Fitting a small helical binder to a nucleoside diphosphate kinase regulator

How does a small protein cover a greasy patch while satisfying the charges around its edge? That is the problem posed by this site on the nucleoside diphosphate kinase regulator from Pseudomonadota, where prolines, valines and leucines lie beside arginine and lysine.

The target sequence: MKHDNASADSRHGSSTQRPEDLVVSMNDYVRLRELVGDHALTEELERAIVVPADRIPKDVVTMNSRLIYADESTGTTREVELVYPDEADPVTGRVSVLAPVGCALLGLSAGQSIDWNLPGGKIHRLRVERVLFQPQPIGSDTTAARTL

The starting binder, 63 residues long: SMSIPEKLLEELYEKYEDDPEMQNFLDEFYLLNGYLFDEDPPGFIDEEEFIELFDKSYKAYFQ

The two are predicted to dock like this:
Amino acid sequence: MKHDNASADSRHGSSTQRPEDLVVSMNDYVRLRELVGDHALTEELERAIVVPADRIPKDVVTMNSRLIYADESTGTTREVELVYPDEADPVTGRVSVLAPVGCALLGLSAGQSIDWNLPGGKIHRLRVERVLFQPQPIGSDTTAARTL
Amino acid sequence: SMSIPEKLLEELYEKYEDDPEMQNFLDEFYLLNGYLFDEDPPGFIDEEEFIELFDKSYKAYFQ
Repeated sequence: MKHDNASADSRHGSSTQRPEDLVVSMNDYVRLRELVGDHALTEELERAIVVPADRIPKDVVTMNSRLIYADESTGTTREVELVYPDEADPVTGRVSVLAPVGCALLGLSAGQSIDWNLPGGKIHRLRVERVLFQPQPIGSDTTAARTL
Repeated sequence: SMSIPEKLLEELYEKYEDDPEMQNFLDEFYLLNGYLFDEDPPGFIDEEEFIELFDKSYKAYFQ
């Protein structure tokens, strides 16, 4: 394995300029570590802060969150669910965490942005507009009611 | 070294270089699917699968 060239960073686009280190649950950390090999998320997972799922702030994008993001370069918005690769179907809004947009949005809070490099030297600014749903795994947080 | 999906995507960007709507579509197509175009990742797709994915994505985007 080798990867020290700078031009390779722009082929599949990626940015490691997150506002903060990723905060992930142990379950997602373990599953993500098994999926990523030579991927943009690898280094971010090495620095990730692993906490119990109920300690992740509610406006943070996690695995299986539903969210609205904006692509400021195209002026578009999309409602998506961030999923593991075997569940992905972007046409119906299920976006893989390994996809460029998926790995860019993982761990961002509502209102945060990240610049993402695309092929051809383009840079897109992606912003999480809202986190519509953040899953609460089996456990303790049954008192935080989400109303209709 | 480039996979068939990567070559096809590059060709599409060149073909439509003067078409801003297609450029926007191709950017979103890449942002949503680009991990499938590397030869090594889980879920890598071949040419026929790329064509099917492109057609499905195009119809959803431009409907």

All structures and binding changes here come from a computer model's assessment of each interface, not from measurements. Each candidate is built from, and compared with, the best design so far, called the incumbent. Changed positions belong to the binder, and the residues they touch belong to the target.

What happens with E to G at position 28 and L to H at position 31? Both sit in helix 2, where E28 forms a salt bridge with R78, while L31 rests against L118 and shares a backbone hydrogen bond with V101.

Result: Predicted affinity falls sharply, and no reliable binding arrangement emerges. Losing a charge pair and a greasy contact together may be responsible.

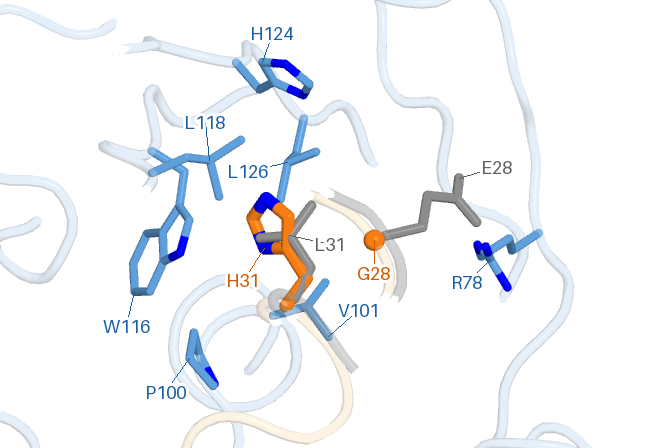
Binder changes E to G at 28 and L to H at 31 near target R78, V101 and L118, with old side chains gray, new ones orange and target residues blue. In every panel, a dashed line is a polar contact in that particular model; the discussion ignores those that don't recur across predictions.

What about Y to M at position 30 and L to M at position 31? Y30 lies against P100, L118 and P119 and hydrogen bonds to the G13 backbone; L31 also touches L118.

Result: The candidate ranks far lower and cannot be placed with confidence. Methionine is hydrophobic but flexible, so greasiness alone may not suffice.

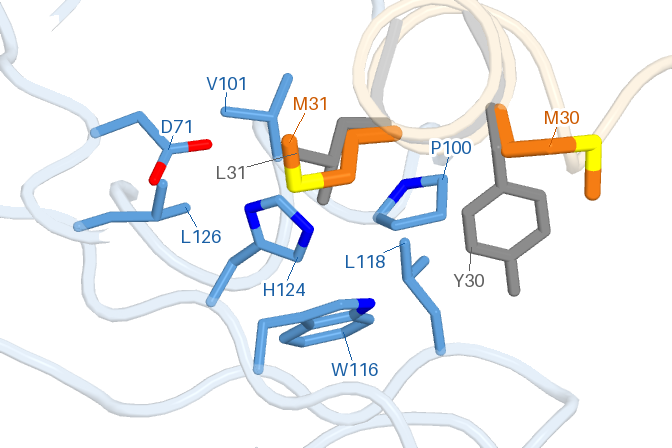
Methionines at binder positions 30 and 31, with target P100, V101 and L118.

How do L to F at position 31 and Y to S at position 61 fare? L31 meets V101 and L118, while Y61 in helix 3 has no lasting contact.

Result: The design is predicted to bind much more weakly, with its placement uncertain. The ring may crowd the site, or losing tyrosine may disturb the binder's fold.

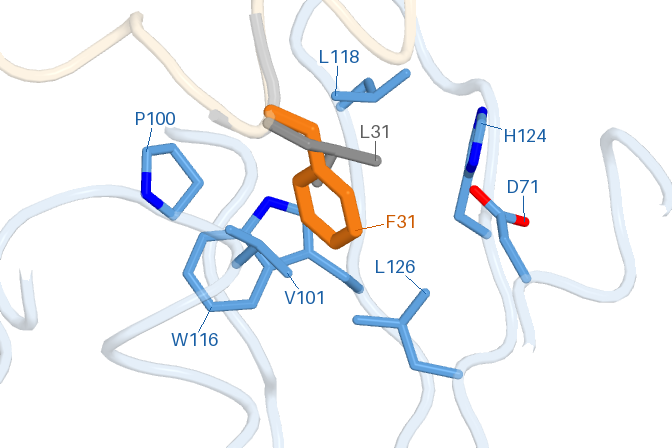
L to F at binder position 31, with target V101, W116 and L118.

What follows from L to A at position 31 and G to L at position 34? L31 leans on L118, and G34 only grazes P100.

Result: Predicted affinity falls steeply, leaving no dependable complex. Alanine could leave a gap, while leucine could obstruct the helix's approach.

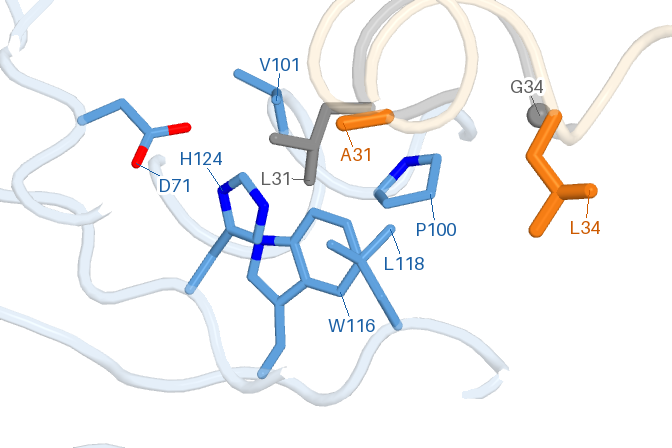
Alanine at binder position 31 and leucine at 34, with target P100, V101 and L118.

What about L to F at position 32 and D to E at position 55? L32 touches R78, P90 and V95; D55 in helix 3 has no regular partner.

Result: Predicted affinity rises, and both changes enter the incumbent. F32 contacts P90, V95 and now V101 in place of R78, while binder A60 reaches V91. Since E55 stays unengaged, a better hydrophobic fit by the ring is the likelier explanation.

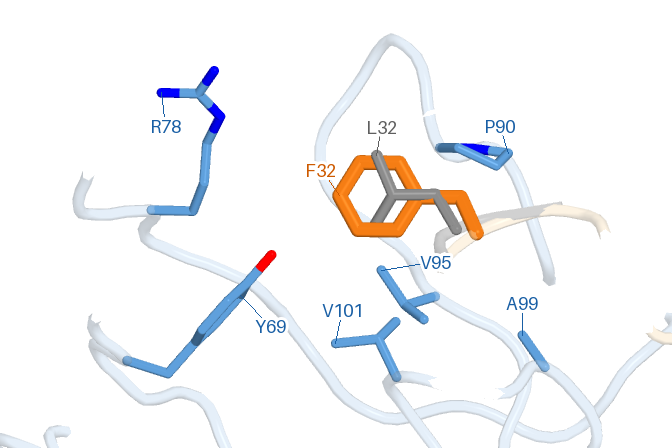
L to F at binder position 32, with target P90, V95 and V101.

How do L to I at position 31 and F to H at position 32 compare? L31 meets V101 and L118, and F32 covers P90, V95 and V101.

Result: This pair ranks far lower, without a trustworthy structure. Polar histidine may suit the patch poorly, and isoleucine's branching may strain the helix.

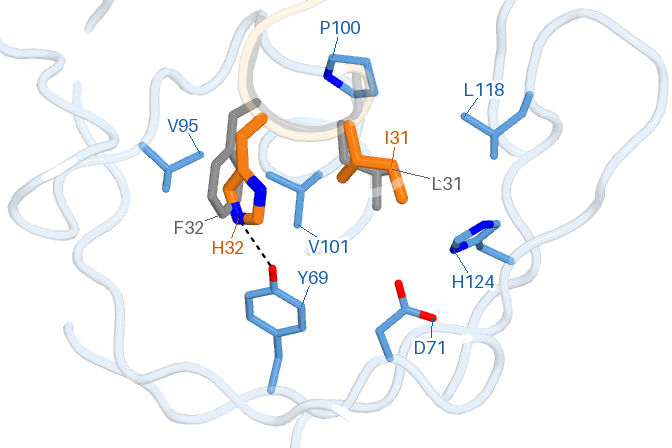
Isoleucine at binder position 31 and histidine at 32, with target V95, V101 and L118.

What comes of Y to F at position 13, E to V at position 28 and K to R at position 56? Y13 in helix 1 touches P119, E28 pairs with R78, and K56 in helix 3 brushes V91.

Result: The combination is expected to reduce affinity greatly, and its placement is unresolved. The lost negative charge is a plausible cause, though not an isolated one.

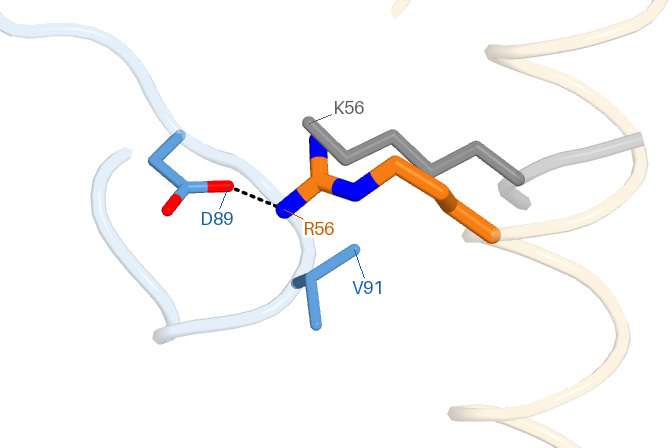
K to R at binder position 56, with target D89 and V91.

What happens with S to T at position 3 and S to Q at position 57? Neither serine, in a loop and helix 3 respectively, consistently touches the target.

Result: The candidate ranks higher and becomes the incumbent. T3 remains free, but Q57 rests on P90, suggesting that its extra length extends the interface.

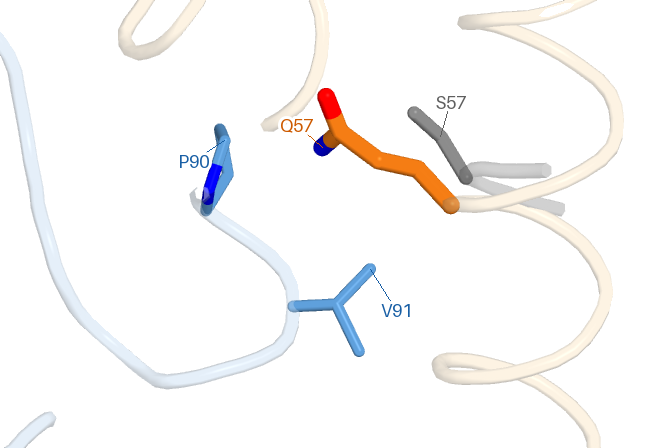
S to Q at binder position 57, with target P90 and V91.

What about Y to E at position 13, E to L at position 28 and F to A at position 32? Y13 contacts P119, E28 pairs with R78, and F32 covers P90, V95 and V101.

Result: Predicted affinity falls sharply, with no convincing complex. Removing aromatic packing and the salt bridge probably leaves too little grip.

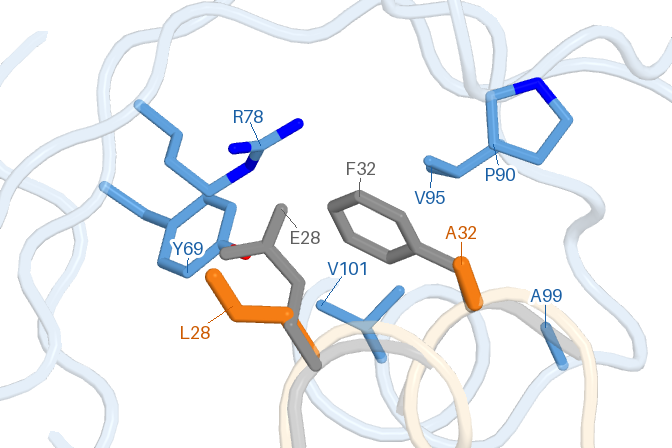
Leucine at binder position 28 and alanine at 32, with target R78, P90 and V95.

How do F to I at position 32 and N to V at position 33 fare? Beside F32 and its patch around V95, N33 skims P90 and A99.

Result: The design ranks far lower, and its position is uncertain. Adjacent side chains that branch near the backbone may destabilize the helix.

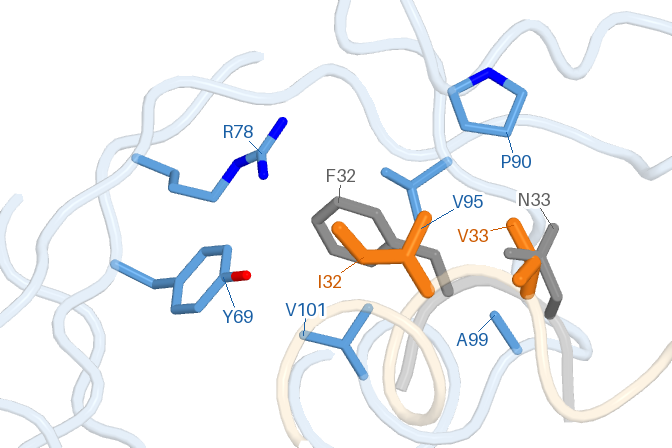
Isoleucine at binder position 32 and valine at 33, with target P90, V95 and A99.

What if F to I at position 32 comes with Y to L at position 35? F32 covers P90, V95 and V101, and Y35, further along helix 2, lies across S96, L98 and A99.

Result: It is predicted to bind much more weakly. I32 touches R78 and P90 but neither valine, and binder L35 misses S96. Binder L31 and Q57 also lose their packing with V101 and P90, suggesting that smaller side chains loosen the wider fit.

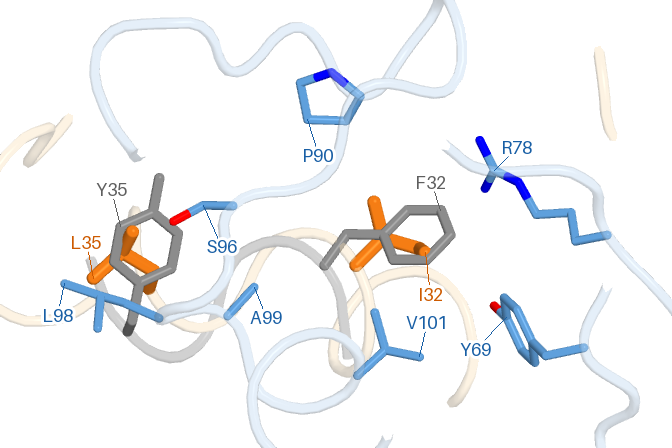
Isoleucine at binder position 32 and leucine at 35, with target P90, S96 and L98.

What follows from E to D at position 28 and Q to Y at position 57? E28 both packs and pairs with R78, and Q57 touches P90.

Result: Predicted affinity falls. D28 keeps the salt bridge without the packing, and Y57 still meets P90. Binder F32 gains V80, but L31 stops packing against V101. The shorter acid or the bulkier ring may shift the binder.

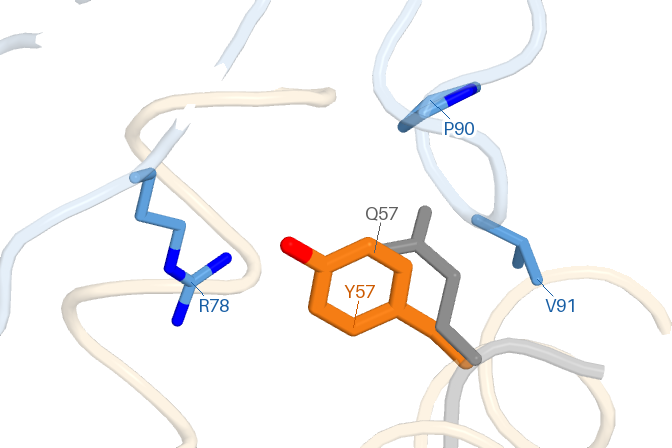
Q to Y at binder position 57, with target R78, P90 and V91.

What about L to Q at position 31 and Y to I at position 35? L31 nestles against V101 and L118, while Y35 spans S96, L98 and A99.

Result: The candidate ranks far lower and has no reliable placement. A polar amide among greasy neighbors may be costly, as may the missing ring.

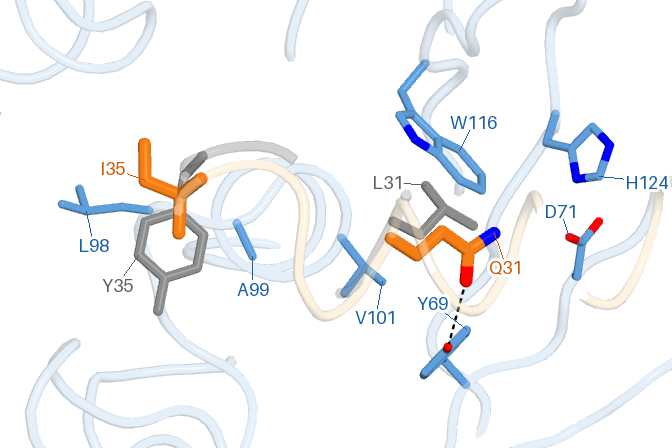
Glutamine at binder position 31 and isoleucine at 35, with target L98, A99 and V101.

How do Y to L at position 30 and Y to W at position 35 compare? Y30 covers P100, L118 and P119, and Y35 covers S96, L98 and A99.

Result: They are expected to reduce affinity substantially. W35 adds P85, but L30 misses P100 and binder Y13 loses P119. Weaker packing around position 30 may outweigh the added reach.

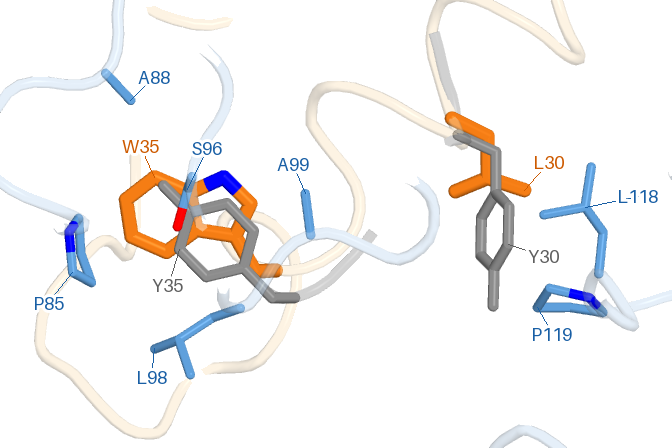
Leucine at binder position 30 and tryptophan at 35, with target P85, L98 and P119.

What comes of L to A at position 12 and E to P at position 39? Neither residue, in helix 1 and a loop respectively, holds a target contact.

Result: The design is predicted to bind more tightly and becomes the incumbent. Neither new residue engages the target, but binder Y30 now touches H12 and hydrogen bonds to the H12 and G13 backbones. Proline may stiffen the loop, though any benefit appears indirect.

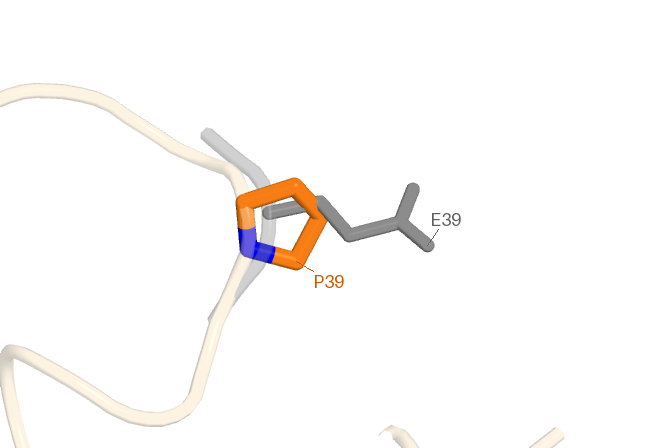
E to P at binder position 39, with no target residue near enough to draw.

What happens with D to N at position 40, P to S at position 41 and I to E at position 51? In the loop, D40 sits near the similarly charged target D38 and P41 grazes target L35. I51 in helix 3 has no steady partner.

Result: Predicted affinity rises, and all three changes carry forward. None makes a lasting contact, and binder Y30 loses its links to H12 and G13. Relief of charge repulsion is a reasonable guess, since no new contact explains the gain.

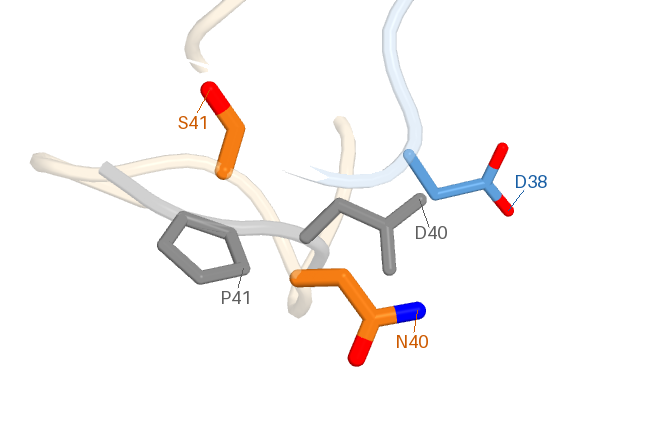
Asparagine at binder position 40 and serine at 41, with target D38.

What about L to K at position 31 and Y to F at position 35? L31 touches V101 and L118, and Y35 touches S96, L98 and A99.

Result: The candidate ranks far lower. K31 keeps leucine's contacts and adds a salt bridge to D71 and a hydrogen bond to H124, while F35 adds P85. However, binder E28 now sits near the negative D71, and binder N24 loses T74. Repulsion and the cost of burying lysine may outweigh the additions.

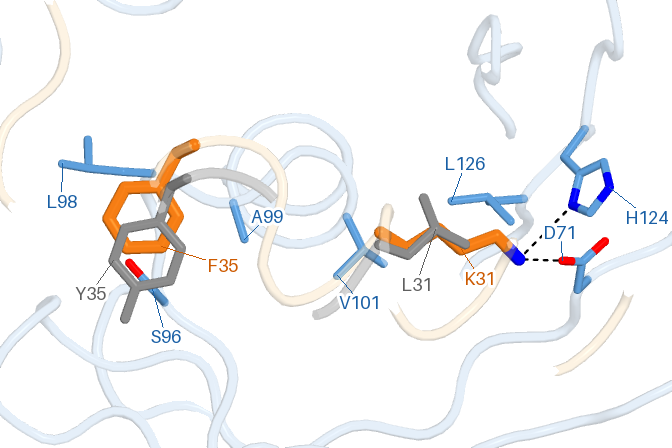
Lysine at binder position 31 and phenylalanine at 35, with target D71, L98 and H124.

The best design carries T3, A12, F32, P39, N40, S41, E51, E55 and Q57, and is predicted to bind much more tightly than the start: SMTIPEKLLEEAYEKYEDDPEMQNFLDEFYLFNGYLFDPNSPGFIDEEEFEELFEKQYKAYFQ

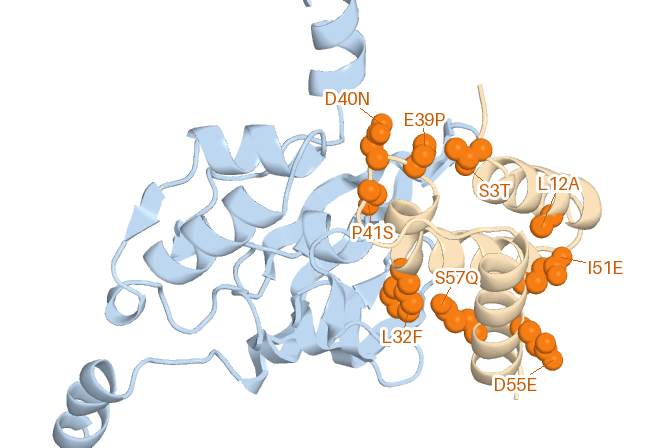
The final complex, with the target pale blue, the binder pale orange and side chains that differ from the start as orange spheres.

The predictions favor a closely fitted hydrophobic face on binder helix 2: tyrosine at 30 against P100, L118 and P119, leucine at 31 against V101 and L118, phenylalanine at 32 over P90, V95 and V101, and tyrosine at 35 along S96, L98 and A99. At the rim, binder E28 pairs with R78, and D27, which is never varied, pairs with K122. Binder Y13 on P119 and Q57 on P90 widen the footprint.

They also favor a loop with proline at 39 and no negative charge at 40 facing target D38. They disfavor replacing binder L31, shortening or neutralizing E28, and giving up the rings at 30, 32 or 35. Because every candidate combines changes, these preferences are inferences, and extra contacts alone do not guarantee higher predicted affinity.